Interviewer: The target is the serine/threonine-protein kinase SAPK9: MERAAAGPLGMEMPIMHDGDRYELVKEIGSGNFGVARLMRNRASGDLVAVKYIDRGEKIDENVQREIINHRSLRHPNIIRFKEVILTPTHLAIVMEYASGGELFERICSAGRFSEDEARFFFQQLISGVSYCHSMQVCHRDLKLENTLLDGSTAPRLKICDFGYSKSSVLHSQPKSTVGTPAYIAPEVLLKKEYDGKIADVWSCGVTLYVMLVGAYPFEDPEDPKNFRKTIQKILGVQYSIPDYVHISPECRDLITRIFVGNPASRITMPEIKNHPWFMKNIPADLMDDGMVSNQYEEPDQPMQNMNEIMQILAEATIPAAGTSGINQFLTDSLDLDDDMEDMDSDLDLDIESSGEIVYAM

The starting minibinder is: DEEAEEWRKDTLNLLDFLEFLAEKKGDDEAYEETQEVMELVRSGGIDASDEDDRLEAYERIKAIFERLGLDPFQFKK

The two are predicted to dock like this:
């Protein structure tokens, strides 16, 4: 592959993540990806979340594909991709910041939601998921940890990590954390190939159940790490709604149509959107997917050019320069300047990766 | 130490899950590999306090997931 030191499009690398366009506000976490930071756009004052991934082998084909897929998603209930920036040491992925925390934390504080509040969030969840399905993107890992809230008074639901199921470095969760199978549809467990759209329906149902009940439908709360027991309940569709949880017949009907083990018989996204429980008090702007998409505001700045993104991602597959004792030109062997040995001190300036990395232990 | 014991317990739970699925799918090779890894973890043949041994277990578990048609990243969050 041929590399150019500076392309005709001014392939000088975009701003360093700490300097030119974004101001650090605070570090907000670490995970499989490395470090996440809350940053402020210097021009607009808008807050953004930035994920930093070491350049090199971590930027594999799945990482690249999933970032490109995320760029295409534009929906009010999906965390917005904004841009990628190549720094000397990292690939930086800039995206929308959701300041309201996790839906899970809100459920824990409330114990459980009323049907009206559960419907409010479920309508938004289904709107975002069905949009991504129409874009041929399945989440395959919907869960409460991937469901965030913005900071508004009537919180908007924001699904993160949509489409990042194959790239562990893009997930917000630590790689070593053992996840729960409580969201996994039966066919995901039993088959090599399955319909991801209909599997997402099951996961949405688990989210709805947790909102209404305050507990997982298929997990033993006394033994949550007994994954065998959880899987047996999933495969047998063994759940119940506790007697103290009072839900309408329409809500119960929807839940029973979601928790159907055979994916060919399970309620579909279009059918959920037409279900009486779902349609009750539905805002007009959510009744039609075309209206939701048409009402989504374009960002204040132009979308990053796809060719630029692809060039940045390709460059990010090359490990950071400045490893001990080796001085490599960006014009390296392709220029064949064998006699040109230049110690490039620019690689020693402003090393942004020297920050603290918090590993999950 | 407590971290090694927690890793061992979590890993055996994961292997128990894989054993169940391998049996349900009738995949004798996946079942046998799962049982072998399980025995090594239980006996200390895979030392939970040794990082190289934990990496060996991870790679073998990842291969079992792939053989059973499961995405290991859905379970390693």
């Amino acid at each position: 592959m041929e590399r150019a030191a500076a392309g005709p499009l001014g392939m000088e690398m975009p701003i360093m993540h700490d300097g030119d366009r974004y101001e650090l506000v605070k570090e907000i976490g670490s995970g499989n990806f490395g470090v996440a930071r809350l940053m402020r756009n210097r021009a607009s004052g808008d807050l953004v979340a930035v994920k930093y991934i070491d350049r090199g082998e971590k930027i594999d084909e799945n990482v690249q594909r999933e970032i490109i897929n995320h760029r295409s998603l534009r929906h009010p209930n999906i965390i917005r991709f904004k841009e990628v920036i190549l720094t000397p040491t990292h690939l930086a992925i800039v995206m929308e910041y959701a300041s309201g925390g996790e839906l899970f934390e809100r459920i824990c504080s409330a114990g459980r939601f009323s049907e009206d509040e559960a419907r409010f969030f479920f309508q938004q969840l289904i709107s975002g998921v069905s949009y991504c399905h129409s874009m041929q993107v399945c989440h395959r890992d919907l869960k409460l940890e991937n469901t965030l809230l913005d900071g508004s008074t009537a919180p908007r639901l924001k699904i993160c990590d949509f489409g990042y199921s194959k790239s562990s470095v893009l997930h917000s969760q630590p790689k070593s954390t053992v996840g729960t199978p409580a969201y996994i549809a039966p066919e995901v467990l039993l088959k090599k190939e399955y319909d991801g759209k209909i599997a997402d329906v099951w996961s949405c149902g688990v989210t709805l159940y947790v909102m209404l009940v305050g507990a997982y439908p298929f997990e033993d709360p006394e033994d949550p790490k007994n994954f065998r027991k959880t899987i047996q309940k999933i495969l047998g569709v063994q759940y119940s709604i506790p007697d103290y949880v009072h839900i309408s017949p329409e809500c119960r009907d929807l839940i029973t149509r979601i928790f159907v083990g055979n994916p060919a018989s399970r309620i579909t996204m279009p059918e959920i959107k037409n279900h009486p429980w779902f349609m009750k008090n539905i805002p007009a702007d959510l009744m039609d997917d075309g209206m939701v998409s048409n009402q989504y505001e374009e960002p204040d700045q132009p979308m990053q050019n796809m060719n630029e993104i692809m060039q940045i991602l390709a460059e990010a597959t090359i490990p950071a320069a400045g490893t001990s004792g080796i001085n490599q030109f960006l014009t390296d062997s392709l220029d064949l300047d064998d006699d040109m040995e230049d110690m490039d001190s620019d690689l020693d300036l402003d090393i942004e990766s020297s920050g603290e990395i918090v590993y999950a232990m | 130490d407590e971290e090694a014991e927690e890793w061992r317990k979590d890993t055996l739970n994961l292997l128990d899950f894989l054993e169940f699925l391998a049996e349900k799918k009738g995949d004798d090779e996946a079942y046998e590999e799962t049982q072998e890894v399980m025995e090594l973890v239980r006996s200390g043949g895979i030392d939970a306090s040794d990082e190289d041994d934990r990496l060996e277990a991870y790679e073998r578990i990842k291969a079992i997931f792939e053989r059973l048609g499961l995405d290991p990243f859905q379970f390693k969050k």

Designer: All structures and outcomes here are computed predictions, with no experiment to confirm them.

Interviewer: The first step is L21M+K25I. What do those binder residues touch?

Designer: Both sit in helix 1. L21 grazes target L189 and I231, while K25 rests on target L190 and hydrogen bonds to its backbone. The pair is predicted to weaken binding, so the start remains the current lead. No reliable pose emerges, but isoleucine's side chain cannot donate a hydrogen bond, which may contribute.

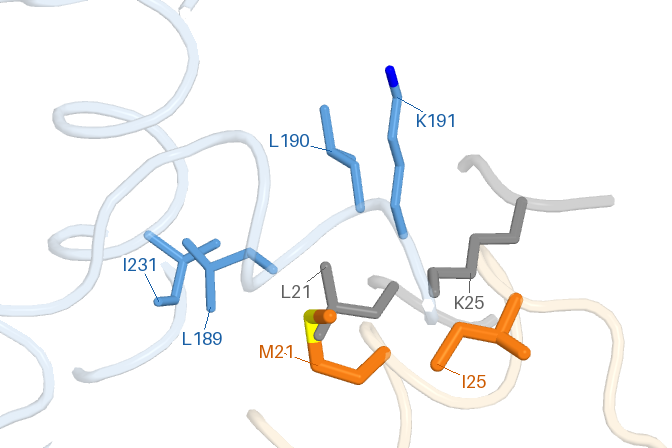
L21M+K25I near target L189, L190 and I231, with old side chains gray, new ones orange and target residues blue. Only one of the repeated predictions is pictured each time, with dashes for its possible hydrogen bonds; only those that persist from model to model count as bonds in the text.

Interviewer: What about F20L+F73L?

Designer: F20, in helix 1, lies against target R228, I231, Q232 and L235, and F73, in the tail loop, against target K166 and S168. Predicted affinity is about unchanged, and neither mutation is kept. The binder shifts, with L20 retaining target R228 and I231 and L73 only brushing target K143. Leucine may be hydrophobic enough to serve at position 20.

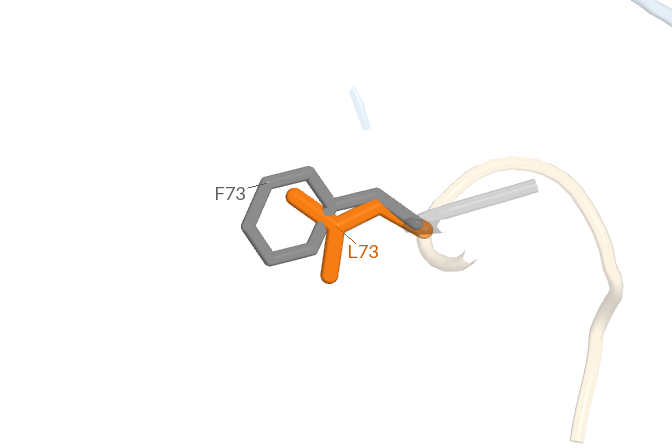
F73L, with the old binder laid onto the new pose.

Interviewer: And D16P+F73W?

Designer: D16, in helix 1, forms a salt bridge with target R228, and F73 touches target K166 and S168. This step is expected to hurt. The binder cannot be placed with confidence, though proline removes the charge and probably disturbs the helix.

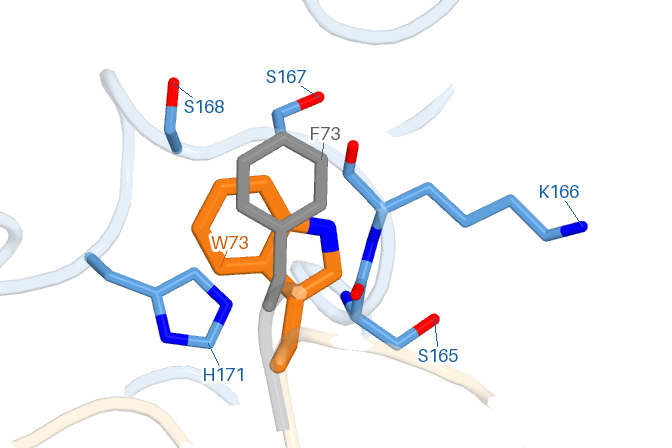
F73W beside target K166, S168 and H171.

Interviewer: How does E23K+R67K fare?

Designer: E23, in helix 1, hardly reaches target R228, and R67, in helix 3, has no consistent partner. Predicted binding stays level, so the current lead stands. In a shifted pose, K23 makes no lasting contact and K67 skims target K192, suggesting that both positions are peripheral.

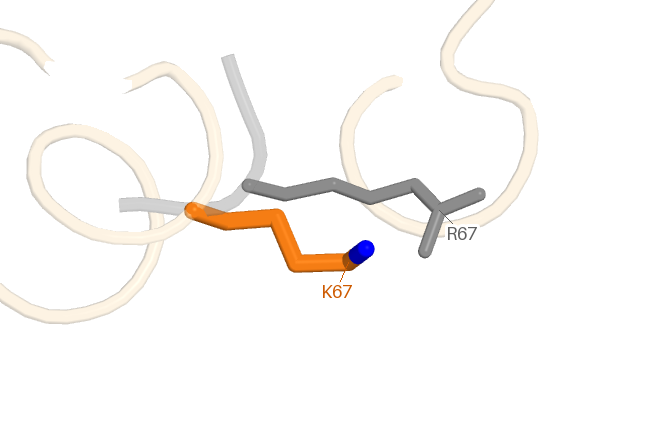
R67K on the binder.

Interviewer: What happens with D16Y+K77Q?

Designer: D16 pairs with target R228, and the terminal K77 makes a backbone-to-backbone hydrogen bond with target T177. Together the mutations are expected to reduce affinity and are dropped. The pose is uncertain, but losing the acid beside that arginine is a plausible cause.

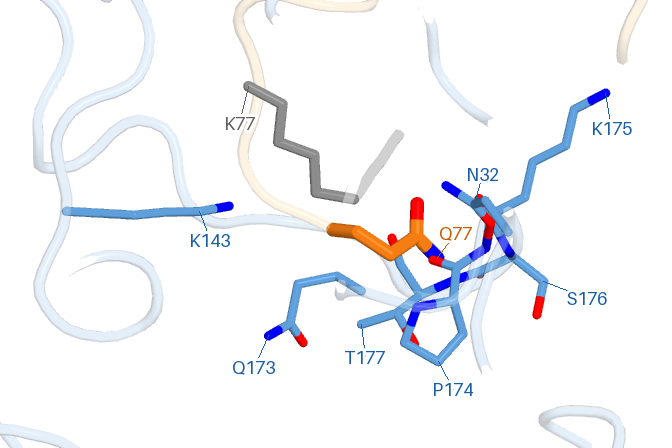
K77Q near target K143, S176 and T177, with the variant laid onto the earlier pose.

Interviewer: And K76Y+K77R?

Designer: In the tail, K76 only brushes target P174 through T177, while K77 has that backbone bond. This pair is predicted to strengthen binding greatly and becomes the current lead. The pose shifts, and Y76 lies against target K175, T177 and V178. R77 makes backbone bonds with target S176 and T177 and touches G179. Binder D10 and N13 also gain contact with target V178 and F227, respectively. A better-seated tail may settle helix 1 too, though neither mutation can be credited alone.

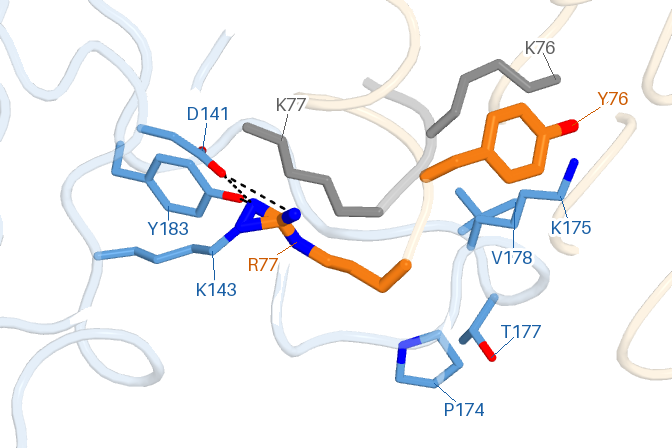
K76Y+K77R among target K143, K175, T177 and V178.

Interviewer: From that lead, what does F20S+Q74M do?

Designer: F20 covers the target patch around I231 and L235, while tail residue Q74 touches target D141 and hydrogen bonds to the R140 backbone. The step is expected to hurt. S20 keeps just a hydrogen bond to target R228, and M74 moves to target I184 and V188. Lost hydrophobic cover or the lost backbone bond could be responsible.

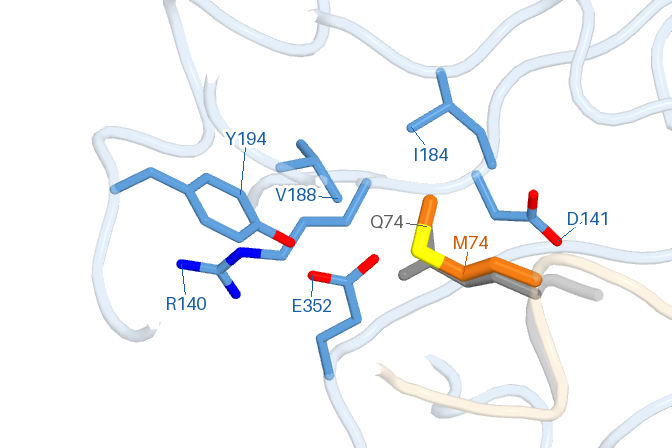
Q74M with target R140, D141, I184 and V188.

Interviewer: What about K25R+Q74N?

Designer: In the current lead, K25 bonds to the backbone of target L189 and leans on L190, and Q74 bonds to target R140. These mutations are expected to reduce affinity sharply. R25 bonds to target L190 instead, N74 turns to target I184 and V188, and helix 1 loses packing elsewhere. Both swaps conserve chemistry, so side-chain reach may matter.

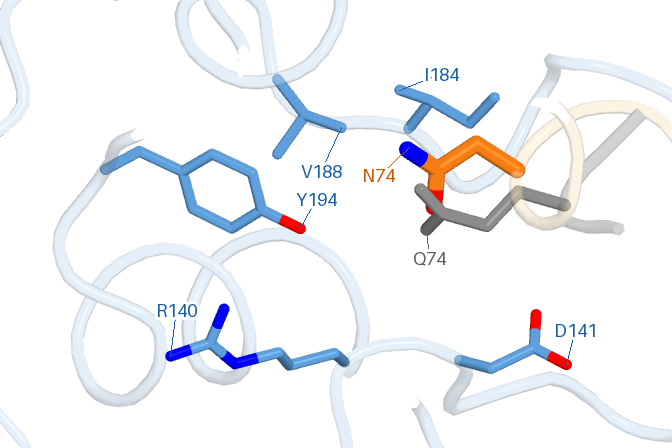
Q74N near target R140, D141, I184 and V188.

Interviewer: And R67D+L70M?

Designer: R67 has no stable target contact, and L70, in the tail loop, rests on target L189. The pair is predicted to weaken binding. Yet M70 keeps that contact, D67 gains a backbone hydrogen bond with target K192, and binder F17 picks up target L189. The contacts don't explain this result.

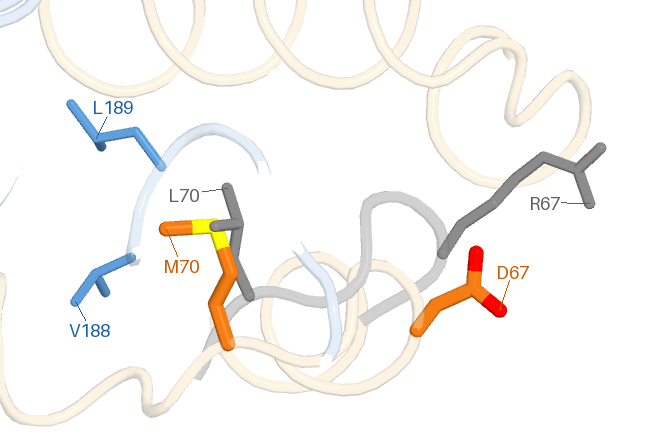
R67D+L70M with target V188 and L189.

Interviewer: How does D16W+Y58R compare?

Designer: D16 holds target R228 through packing, a salt bridge and a backbone hydrogen bond, while Y58, in helix 3, grazes target K175. This is expected to hurt badly. W16 retains only the packing, and R58 brushes target N32 and P174. The binder shifts, and its N13, L14 and K25 lose contacts. Bulk seems a poor substitute for charge at position 16.

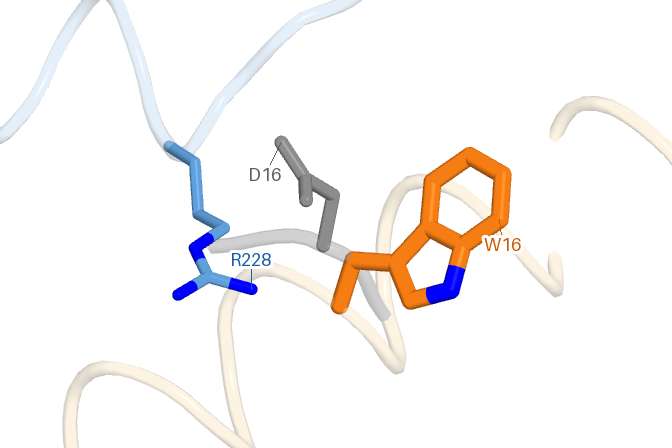
D16W beside target R228.

Interviewer: What of D10Y+D16Y?

Designer: These helix 1 aspartates form salt bridges with target K225 and R228, respectively, and D10 also touches target V178. Replacing both is predicted to weaken binding severely. There is no trustworthy pose to read, but leaving two basic target residues without these partners is a likely cost.

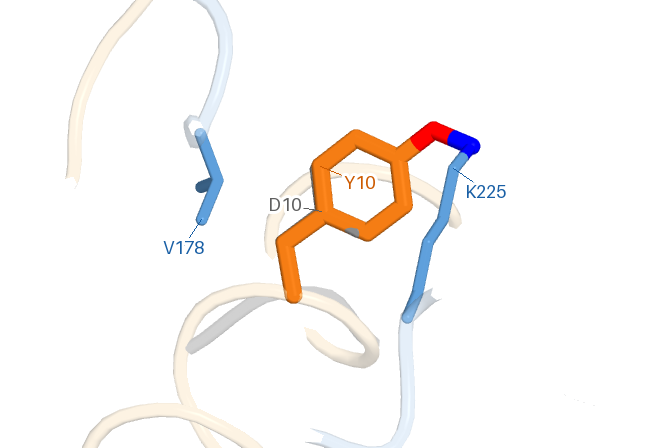
D10Y near target V178 and K225.

Interviewer: And E19K+Y58H?

Designer: E19, in helix 1, also forms a salt bridge with target R228, and Y58 lightly touches target K175. The step is expected to reduce affinity greatly. Neither new residue holds a target contact, the pose moves, and binder D16 loses part of its grip on target R228. Lysine may repel that arginine.

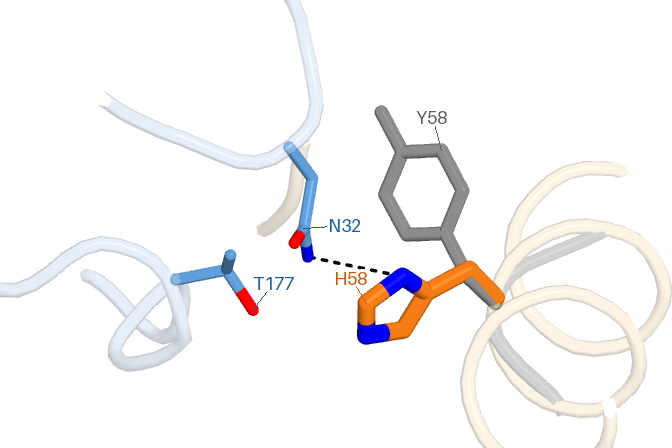
Y58H near target N32 and T177, with the old binder laid onto the new pose.

Interviewer: What does F20N+F73Y give?

Designer: F20 spans target R228, I231, Q232 and L235, and F73 now meets target S168, H171 and K175. The pair is expected to hurt a great deal. N20 reaches only target R228, Y73 keeps target S168 and H171, and binder K24 loses target L190. As with serine, a small polar residue at position 20 probably leaves the hydrophobic patch uncovered.

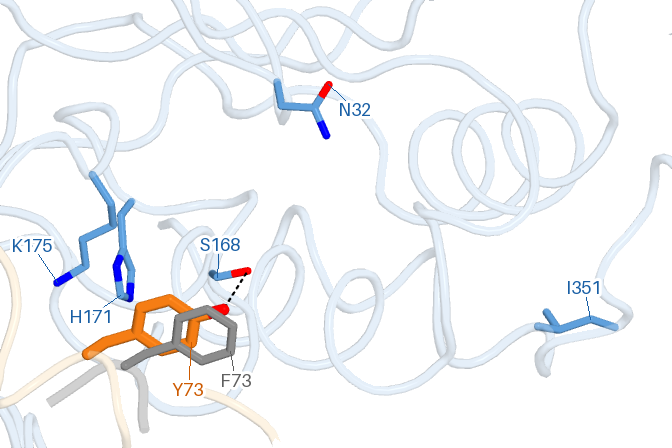
F73Y beside target S168, H171 and K175.

Interviewer: How about E66Y+D71Y?

Designer: E66, in helix 3, has no regular partner, and D71, in the tail, just reaches target S165. These are predicted to weaken binding substantially. Y71 settles on target K166, which Y66 only skims. Despite some gains elsewhere, binder D16, F20 and F73 lose packing against target R228, Q232 and S168, respectively. The added rings may disturb more useful contacts than they create.

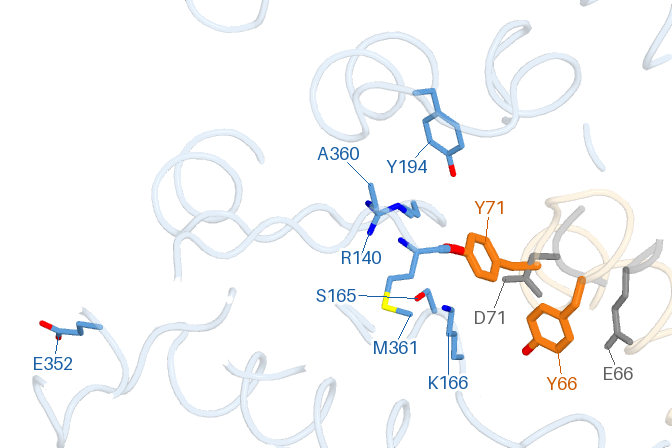
E66Y+D71Y near target R140, S165 and K166.

Interviewer: And L14I+F17M?

Designer: Both are in helix 1, with L14 against target V178 and F227, and F17 against target F227, R228 and I231. The step is expected to enhance affinity greatly and becomes the current lead. I14 keeps the same partners, M17 keeps target F227 and I231, and binder L21 now nestles against target L189 and I231. Flexible methionine, perhaps with isoleucine's different shape, may let the helix fit more closely, but their contributions cannot be separated.

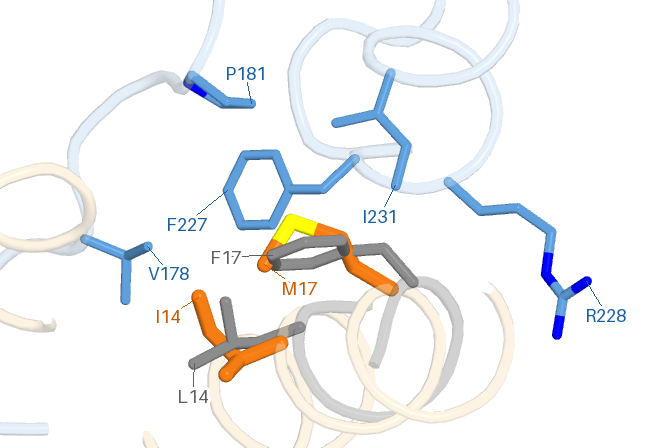
L14I+F17M among target V178, F227, R228 and I231.

Interviewer: Which design ranks best overall?

Designer: The one carrying L14I+F17M+K76Y+K77R. Its interface is confidently modelled, and it is predicted to bind far more strongly than the start.

Its sequence is: DEEAEEWRKDTLNILDMLEFLAEKKGDDEAYEETQEVMELVRSGGIDASDEDDRLEAYERIKAIFERLGLDPFQFYR

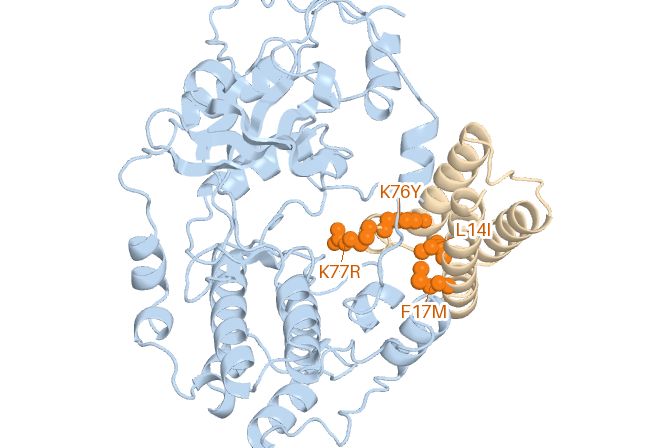
The whole final complex, with the target pale blue, the binder pale orange and side chains that differ from the start as orange spheres.

Interviewer: What does this target want from a binder?

Designer: The predictions favor an interface carried by helix 1 and the tail, although every mutation comes paired, so single-position preferences are inferences.

On helix 1, they favor acids at 10, 16 and 19, facing target K225 and R228. They also favor hydrophobic side chains at 14, 17, 20 and 21, covering target V178, L189, F227, I231 and L235. Fit seems to count for more than size there, since the best design has methionine at 17 and leucine appears tolerable at 20. Lysine at 25 supplies a hydrogen bond to the target backbone.

In the tail, they favor glutamine at 74 for the backbone of target R140, with the unvaried F75 resting on target P181 and I184. Tyrosine at 76 lies against target V178. Arginine at 77 keeps the backbone bond with target T177 and, in the final model, forms a salt bridge with target E145, despite the like charge of target K143 nearby.

The predictions argue against removing or reversing those helix acids, placing small polar residues at 20, replacing K25 or Q74 even with similar side chains, and adding aromatic bulk at 66 and 71 together.